A glutamate near the end of the target chain is the feature to notice first, because most of what surrounds it is leucine. The target is a beta-lactamase from Halieaceae, possibly one domain of the full sequence, and the binder is a 72-residue minibinder built from three helices.

Target: MKYLITAFLLCASTASLGNNLEALVDELQSRELSLETIAALVQLDNPRLKVGYGLCEAAGQPLCKPDGSLGYGLCEVADGTLCKKNGSLGYGLCMLAGSKNCREKGSLGYGLCVMAGEKNCKP

Starting design: QIINSPFFRKTFKKIFKIYEDLESGKKSIDEVINDLIELIRELLSSDEPPEVIKMLVAITIEIIIEIIDENN

Predicted starting complex, target first:
Amino acid sequence: MKYLITAFLLCASTASLGNNLEALVDELQSRELSLETIAALVQLDNPRLKVGYGLCEAAGQPLCKPDGSLGYGLCEVADGTLCKKNGSLGYGLCMLAGSKNCREKGSLGYGLCVMAGEKNCKP
Amino acid sequence: QIINSPFFRKTFKKIFKIYEDLESGKKSIDEVINDLIELIRELLSSDEPPEVIKMLVAITIEIIIEIIDENN
Repeated sequence: MKYLITAFLLCASTASLGNNLEALVDELQSRELSLETIAALVQLDNPRLKVGYGLCEAAGQPLCKPDGSLGYGLCEVADGTLCKKNGSLGYGLCMLAGSKNCREKGSLGYGLCVMAGEKNCKP
Repeated sequence: QIINSPFFRKTFKKIFKIYEDLESGKKSIDEVINDLIELIRELLSSDEPPEVIKMLVAITIEIIIEIIDENN
């Protein structure tokens, strides 16, 4: 399994986005995860897949932004209006929850709170 | 829709509880990141559709990254 992670990193290291992926793998490895778990996480967090764009395409939206953030992608999955290309993860979670008070740079805590269905979330 | 599944909502309730422990100071950053990594292991071992698992794992990884960035 160590060879799968090494081979994947070699394939992914040809672009500037590979630095973020390598940092993620290093952090996960420092947490004593199994190599199988790390390999699965690295394959899912491939920077070339552009997770936000991929979510938009899977939702069947017509004009997906190829450089859209994960929050953007979640907004498009929620069929949100005027989804913000650089929306934070908190923004995306807020949009998924169907809240009317979603800010482009909304906090992760607020987004998680509204997604959990809590009634007294602080923006 | 994936967002309406009981599994999807249950997963976010778990994530919120983990994040709340960080915000309240009940757990350290390291403990919370370990809890989120253990959630990823649970997701990868579940019998749910691969599309649901991939989406939830990607979201959980991004939450881990954001927690690390906010506390560096």

The glutamate is Glu118, in a loop. Around it, target helices present Leu93, Leu96, Leu108, Leu112, Cys113, Met115 and Ala116, and the site continues across other helices through Leu28, Leu44, Val51, Leu70, Leu74 and Leu89. Such a surface asks mainly for nonpolar side chains, with polar ones where the target offers a partner. Binder helix 1 covers the region near Glu118, while helices 2 and 3 face the rest.

No binder described here has been made or put to a laboratory test; the structures and the effects on binding are all computed predictions. Each round applies its substitutions to the best design so far, the baseline. When several arrive together, the outcome belongs to the set.

## Round 1: positions 41, 63 and 65

In the Arg41Pro + Ile63Val + Ile65His variant, recognition of the target is predicted to be about as good as in the baseline, here the starting design, which stays in place. In helix 2, Arg41 packs against target Leu33, whereas Pro41 only grazes Arg31. In helix 3, Ile63 covers target Leu89 and Leu108, but Val63 keeps only Leu108. Ile65 brushes Asp45, and His65 touches nothing steadily. Elsewhere, binder Ile59 gains Leu93 and Glu62 gains Leu89. These gains may offset what the smaller valine gives up.

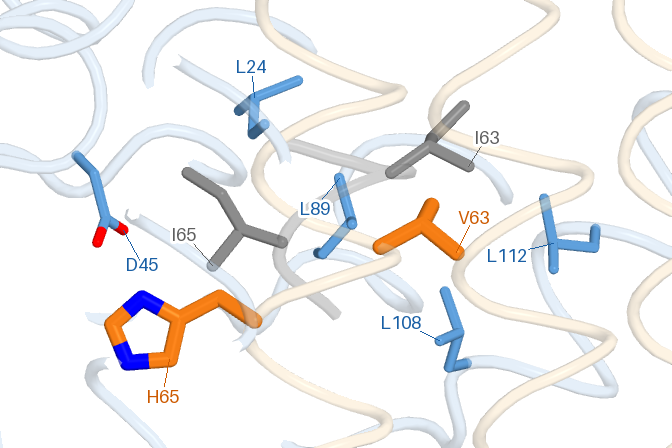
Ile63Val and Ile65His near target Leu89, Leu108 and Asp45, with the old side chains gray, the new ones orange and the target's residues blue. The close-ups each come from a single predicted structure, whose polar contacts are dashed; the description keeps to bonds found in a majority of the models.

## Round 2: positions 12, 16, 30 and 55

Provided Phe12Met + Phe16Tyr + Asp30Ser + Met55Leu is present, the binder's hold on the target is predicted to tighten, and this design becomes the baseline. In helix 1, Met12 keeps Phe12's contacts with target Leu93 and Met115 but loses Leu112. Tyr16 keeps all of Phe16's partners: Leu112, Cys113, Ala116 and Glu118. Residue 30 has no steady contact in either form. In helix 3, Leu55 still meets target Leu55 but gives up Val77. The binder also settles into a shifted pose. Tyrosine keeps the aromatic ring and adds a polar group, which plausibly suits a patch that is both greasy and acidic, though no single substitution is isolated.

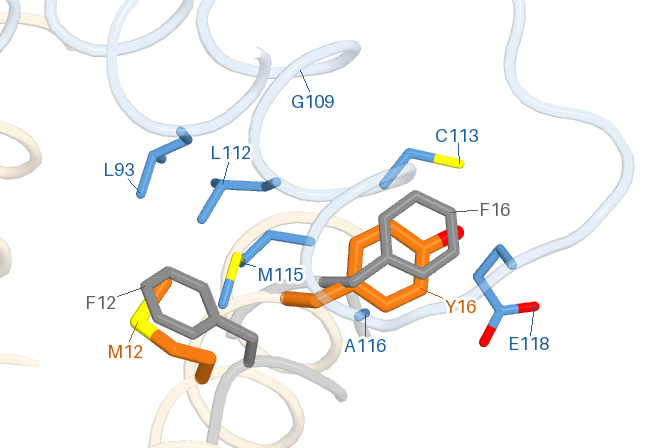
Phe16Tyr and Phe12Met beside target Leu93, Leu112, Cys113, Met115, Ala116 and Glu118.

## Round 3: positions 37, 61 and 63

Under Ile37Leu + Ile61Thr + Ile63Val, the affinity of this binder is predicted to move upward, and the set joins the baseline. In helix 2, Ile37 has no steady partner, while Leu37 packs against target Leu28 and Gln29. In helix 3, Ile61 grazes Val42, whereas Thr61 rests on Leu9. Val63 keeps Leu108 but loses the Leu89 and Leu112 contacts of Ile63, so the improvement comes despite a narrower reach there. The pose shifts again. A nonpolar match between Leu37 and target Leu28 is a likely contributor, but the credit remains shared.

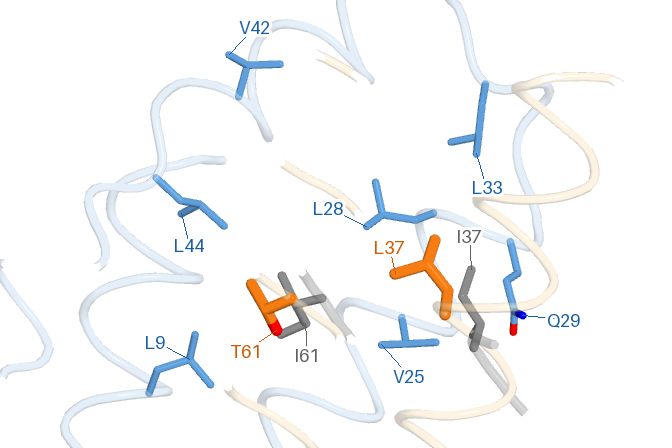
Ile37Leu and Ile61Thr, with target Leu9, Leu28, Gln29 and Val42 among the residues around them.

## Round 4: positions 16 and 34

In the Tyr16Leu + Asn34His variant, recognition of the target is predicted to be far poorer than in the baseline, which is kept. Leu16 still packs against target Leu112, Cys113 and Glu118 but loses Ala116. In helix 2, Asn34 only brushes Gln29, and His34 has no steady contact. The pose moves, and binder Met12 loses Leu93. Leucine is nonpolar like much of this patch, but it has neither tyrosine's ring nor its polar group, and that probably contributes to the loss.

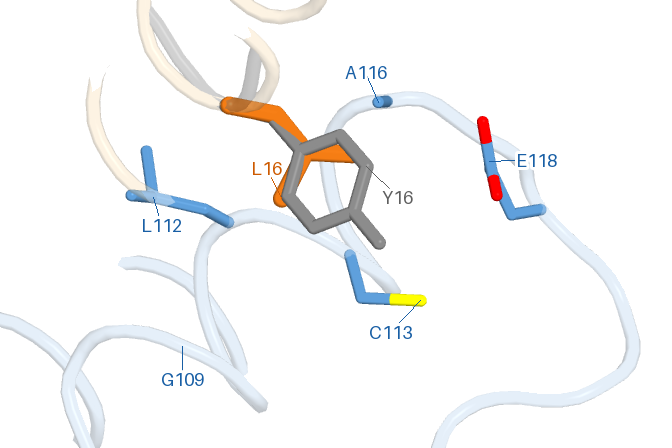
Tyr16Leu near target Leu112, Cys113, Ala116 and Glu118, with the old binder laid onto the new pose.

## Round 5: positions 8, 12, 13 and 62

Provided Phe8Trp + Met12Phe + Lys13Phe + Glu62Lys is present, the binder's hold on the target is predicted to loosen greatly, so the baseline does not change. In helix 1, Trp8 keeps target Leu96 but loses Met115. Phe12 retains Leu93 and Met115, and Phe13 retains Ala116. In helix 3, Glu62 hydrogen-bonds to Asn46 and packs against Leu70 and Leu89; Lys62 keeps both leucines and forms a salt bridge with Asp45 instead. As the pose shifts, binder Ile40 and Leu44 gain Leu33, and Ile59 gains Leu74. The contacts do not explain so large a loss, since most survive and opposite charges now meet.

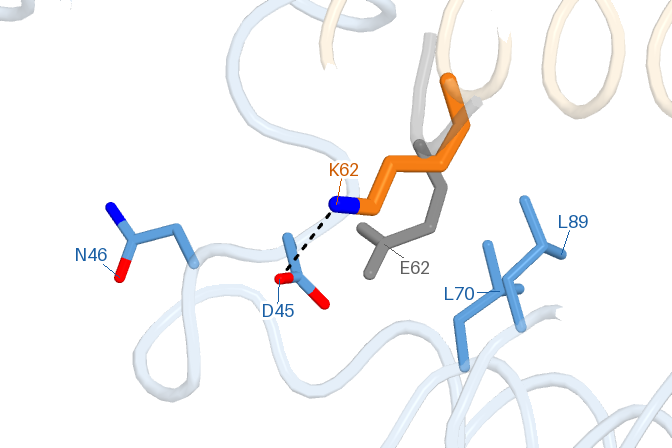
Glu62Lys near target Asp45, Asn46, Leu70 and Leu89.

## Round 6: positions 45 and 68

Under Ser45Ala + Ile68Val, the affinity of this binder is predicted to stay about where it is, and the baseline stands. In helix 2, Ser45 grazes target Glu22, a touch that Ala45 gives up. In helix 3, Ile68 grazes Ala39, while the shorter Val68 packs against it. Both positions make only minor contacts in the baseline, so there is probably little to gain or lose.

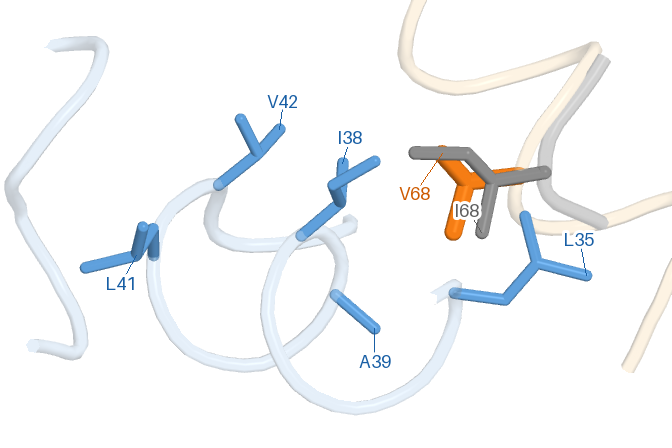
Ile68Val near target Ala39, with Leu35, Ile38, Leu41 and Val42 nearby.

## Round 7: positions 37 and 62

In the Leu37Gln + Glu62Leu variant, recognition of the target is predicted to be poorer than in the baseline, which is retained. Gln37 leaves target Leu28 and Gln29 and packs against Leu33. Leu62 keeps Leu70 but loses Leu89 and the hydrogen bond to Asn46. With the pose altered, binder Glu66 gains Leu108 and Met12 loses Leu93. Polar glutamine is probably a weaker match than leucine for this nonpolar surface, although the change at position 62 could matter as much.

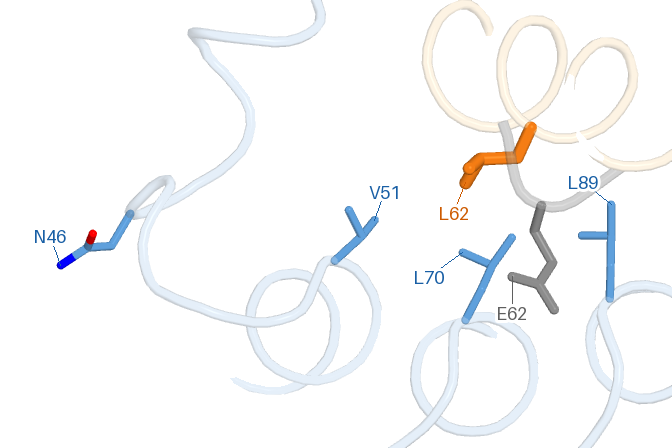
Glu62Leu near target Asn46, Val51, Leu70 and Leu89.

## Round 8: positions 54, 62 and 69

Provided Lys54Arg + Glu62Ala + Asp69Glu is present, the binder's hold on the target is predicted to remain about the same, and the baseline carries on. All three positions lie in helix 3. Residue 54 has no steady contact as lysine or arginine. Ala62 keeps target Leu89 but loses Leu70 and the hydrogen bond to Asn46. Glu69 places a negative charge near Asp45, which is also negative. Meanwhile binder Ile59 gains Leu93, Thr61 gains Leu44 and Glu66 gains Leu108. These new contacts may compensate for what Glu62 gives up.

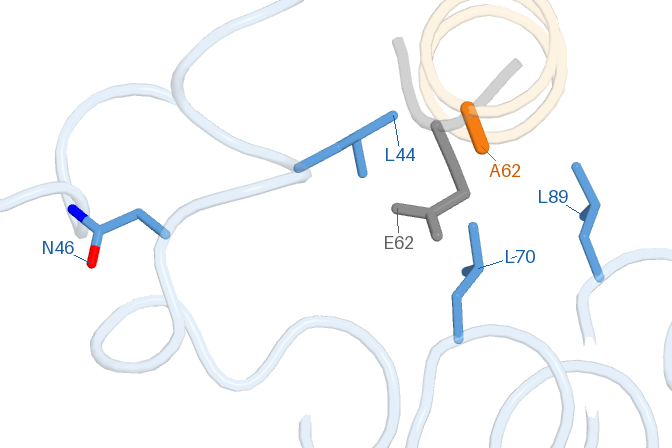
Glu62Ala near target Leu44, Asn46, Leu70 and Leu89.

## Round 9: positions 19 and 44

Under Tyr19Val + Leu44Glu, the affinity of this binder is predicted to move sharply downward, and the baseline is unchanged. In helix 1, Tyr19 spans target Leu108, Gly109 and Leu112, whereas the smaller Val19 keeps only Leu112. In helix 2, Leu44 packs against Gly18, Leu21 and Glu22, while Glu44 merely grazes Ala7. Binder Leu37 also loses Leu28, though Ile59 gains Leu70 and Glu66 gains Leu108. An acid is an unlikely replacement for leucine beside target Leu21 and Glu22, but the loss at Tyr19 cannot be separated from it.

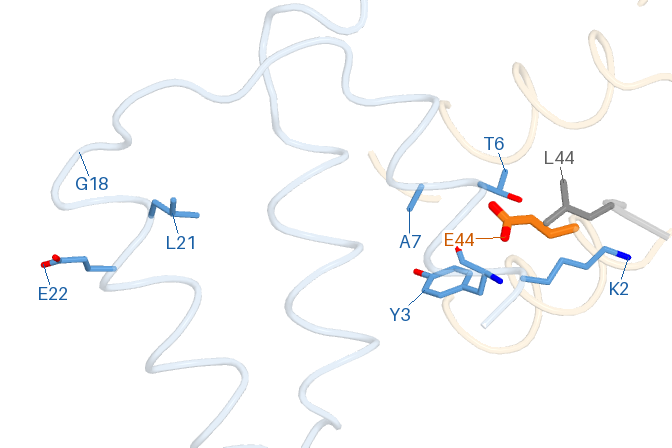
Leu44Glu near target Ala7, Gly18, Leu21 and Glu22.

## Round 10: positions 55 and 62

In the Leu55Tyr + Glu62Val variant, recognition of the target is predicted to be far poorer than in the baseline, which holds its place. In helix 3, Tyr55 still packs against target Leu55. Val62 touches Leu44 as well as Leu70 and Leu89, but gives up the hydrogen bond to Asn46. The pose changes, and binder Leu37 loses Leu28. These contacts do not account for the size of the drop; more nonpolar contact at position 62 does not bring a better prediction.

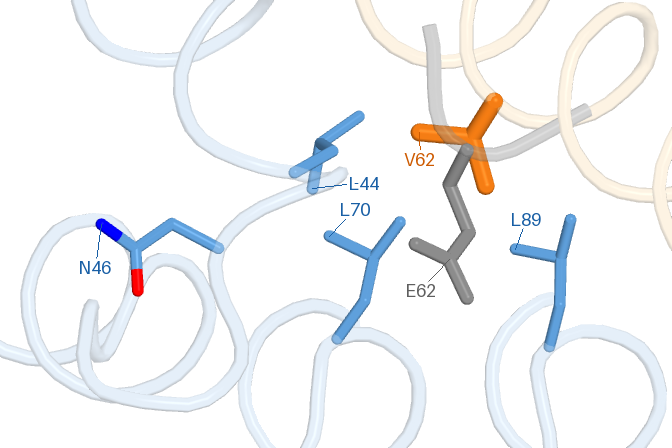
Glu62Val near target Leu44, Asn46, Leu70 and Leu89.

## Round 11: positions 58 and 62

Provided Ala58Pro + Glu62Gly is present, the binder's hold on the target is predicted to tighten, and this design becomes the baseline. In helix 3, Ala58 grazes target Val51 and Leu70, while Pro58 packs against Val51. Gly62 only skims Leu70 and Leu89 and loses the hydrogen bond to Asn46. Nearby, binder Ile59 gains Leu74 and Leu93, and Glu66 gains Leu89. There are costs too: Met12 loses Leu93, and binder Leu55 loses target Leu55. With no side chain, glycine may leave its neighbors more room to pack, but Pro58 shares any credit.

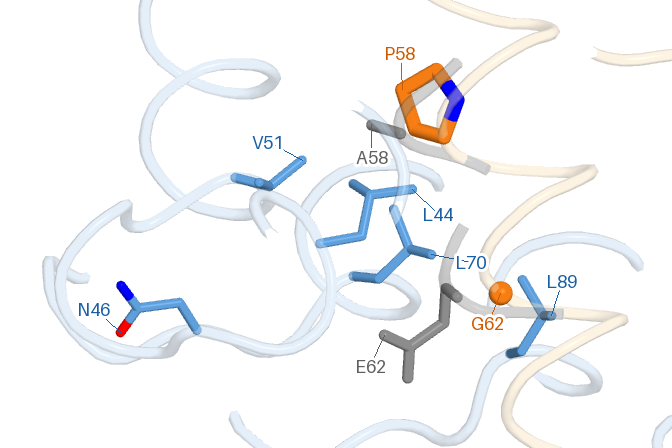
Glu62Gly and Ala58Pro near target Asn46, Val51, Leu70 and Leu89.

## Round 12: positions 51, 60 and 70

Under Glu51Lys + Thr60Ile + Glu70Gln, the affinity of this binder is predicted to stay roughly level, and the baseline remains. None of these helix 3 positions has a steady target contact before or after. The pose shifts, and binder Glu66 loses Leu89. With no direct contact at stake, even changes of charge and polarity probably have little to act on.

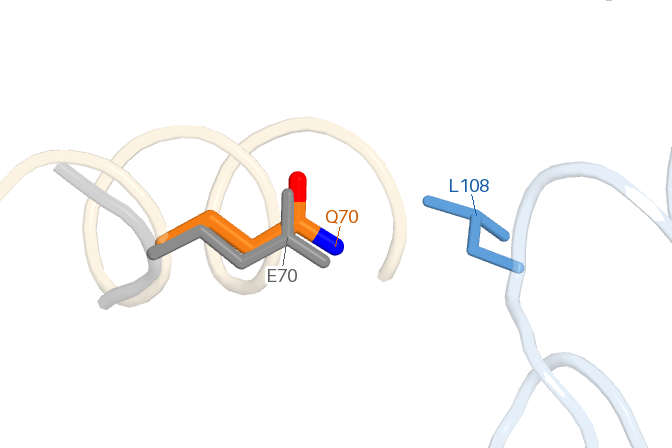
Glu70Gln, with target Leu108 the residue drawn nearby.

## Round 13: positions 16, 41, 66 and 69

In the Tyr16Leu + Arg41Tyr + Glu66Val + Asp69Tyr variant, recognition of the target is predicted to be poorer than in the baseline, which is kept. Leu16 retains target Leu112, Cys113, Ala116 and Glu118, and Val66 retains Leu89 and Leu108. Residues 41 and 69 have no steady contact in either form. The contacts are therefore unchanged and do not explain the result. Losing tyrosine's aromatic and polar character is a plausible factor, as leucine at position 16 also appears in the losing set of Round 4.

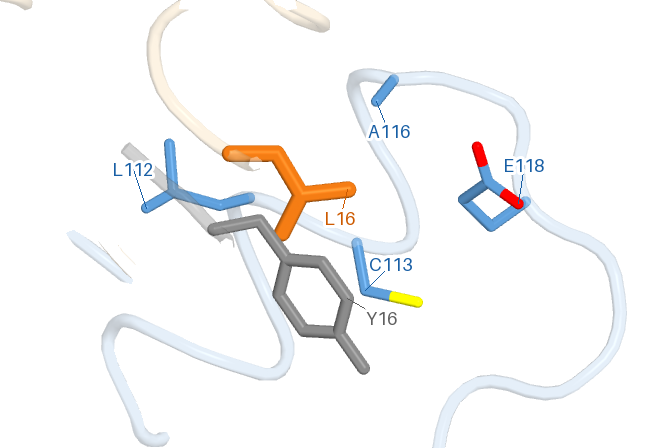
Tyr16Leu near target Leu112, Cys113, Ala116 and Glu118.

## Round 14: positions 20, 41 and 70

Provided Glu20Leu + Arg41Ser + Glu70Gln is present, the binder's hold on the target is predicted to be about the same, so the baseline is not replaced. Residues 20 and 70 have no steady contact in either form. Arg41 has none either, and Ser41 only brushes target Thr37. Binder Glu66 loses Leu89. The changed side chains probably lie too far from the main contacts to matter much.

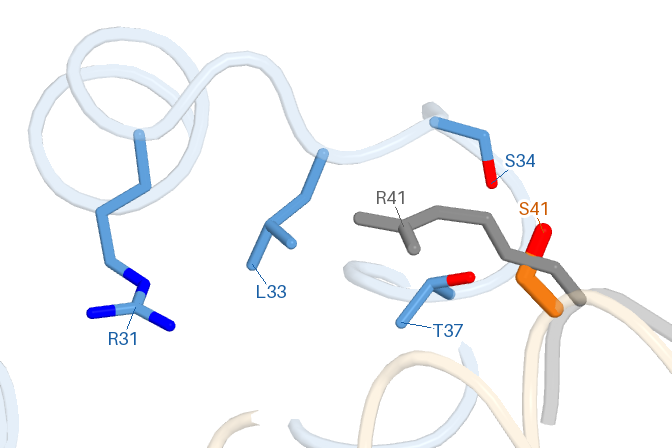
Arg41Ser near target Arg31, Leu33, Ser34 and Thr37.

## Round 15: positions 8, 44 and 57

Under Phe8Ile + Leu44Lys + Val57Ile, the affinity of this binder is predicted to show no clear movement, and the baseline stays. Phe8 packs against target Met115, whereas the smaller Ile8 only grazes it. Residues 44 and 57 have no steady partner before or after; Leu44 no longer makes the contacts it had in Round 9. In the shifted pose, binder Arg9 packs against Ala116 and Gly117, and the Lys13 side chain hydrogen-bonds to the backbone of Ala116. These gains may make up for the weaker contact at position 8.

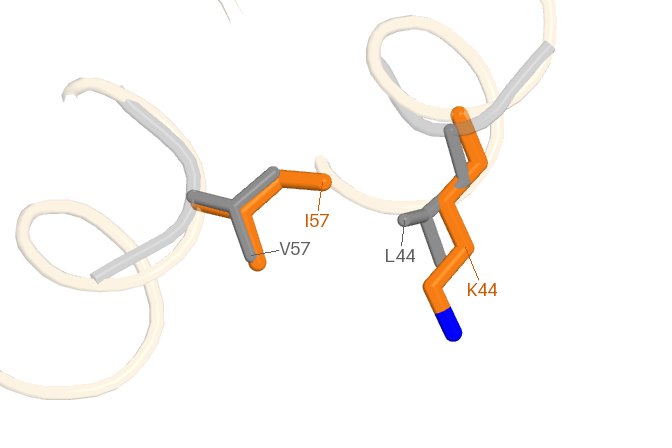
Leu44Lys and Val57Ile, with the old binder laid onto the new pose and no target residue close enough to be drawn.

## Round 16: positions 3 and 54

In the Ile3Val + Lys54Glu variant, recognition of the target is predicted to be about as good as in the baseline, which is left as it is. In the loop before helix 1, Val3 keeps Ile3's contact with target Leu96. Residue 54 grazes target Leu55 as lysine or glutamate. With the pose shifted, binder Arg41 packs against Val25 and forms a salt bridge with Asp26. Valine probably serves at position 3 because it is nonpolar like isoleucine; the new salt bridge brings no clear predicted gain.

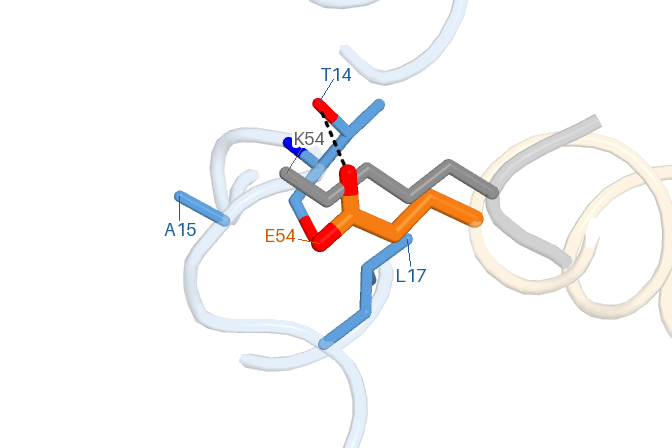
Lys54Glu, with target Thr14, Ala15 and Leu17 drawn nearby.

## The best design

The best design overall is the one from Round 11, and its affinity is predicted to be far better than that of the starting design.

Best design: QIINSPFFRKTMKKIYKIYEDLESGKKSISEVINDLLELIRELLSSDEPPEVIKLLVPITTGVIIEIIDENN

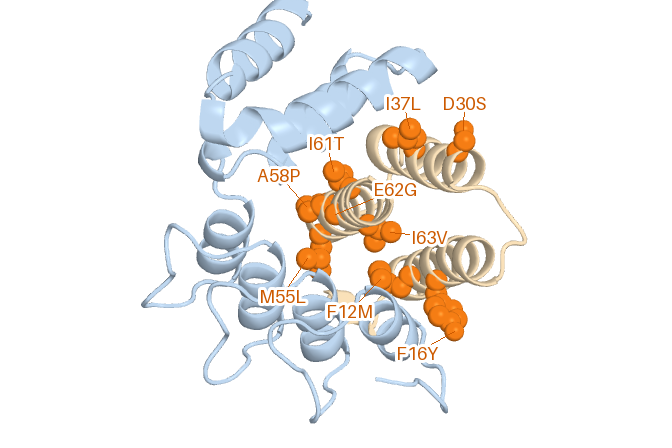
The whole final complex, with the target pale blue, the binder pale orange and the side chains that differ from the start shown as orange spheres.

## What this target wants from a binder

The predictions favor a mostly nonpolar binder face with a few well-placed polar groups. In helix 1, Phe8, Met12, Ile15, Tyr16 and Tyr19 cover the region from Leu108 to Glu118, with Lys13 against Ala116. Position 16 gives the most consistent lesson: tyrosine arrives in a winning set, and leucine appears in two losing ones. Tyr19 is worth keeping, though its replacement by valine was tried only alongside Leu44Glu. Isoleucine seems tolerable at position 8.

In helix 2, leucine at position 37 suits target Leu28, and glutamine there belongs to a losing set. An acid at position 44 is best avoided, while lysine was tolerated once that residue had no steady contact.

In helix 3, Pro58, Ile59, Thr61, Val63, Ile65 and Glu66 carry the contacts. Position 62 appears to prefer a small residue: glycine is in a winning set and alanine in a level one, while lysine, leucine and valine all sit in losing sets. Other substitutions accompanied each of these, so this remains a trend. Positions with little contact, such as 54 and 70, accept changes but offer no clear gain.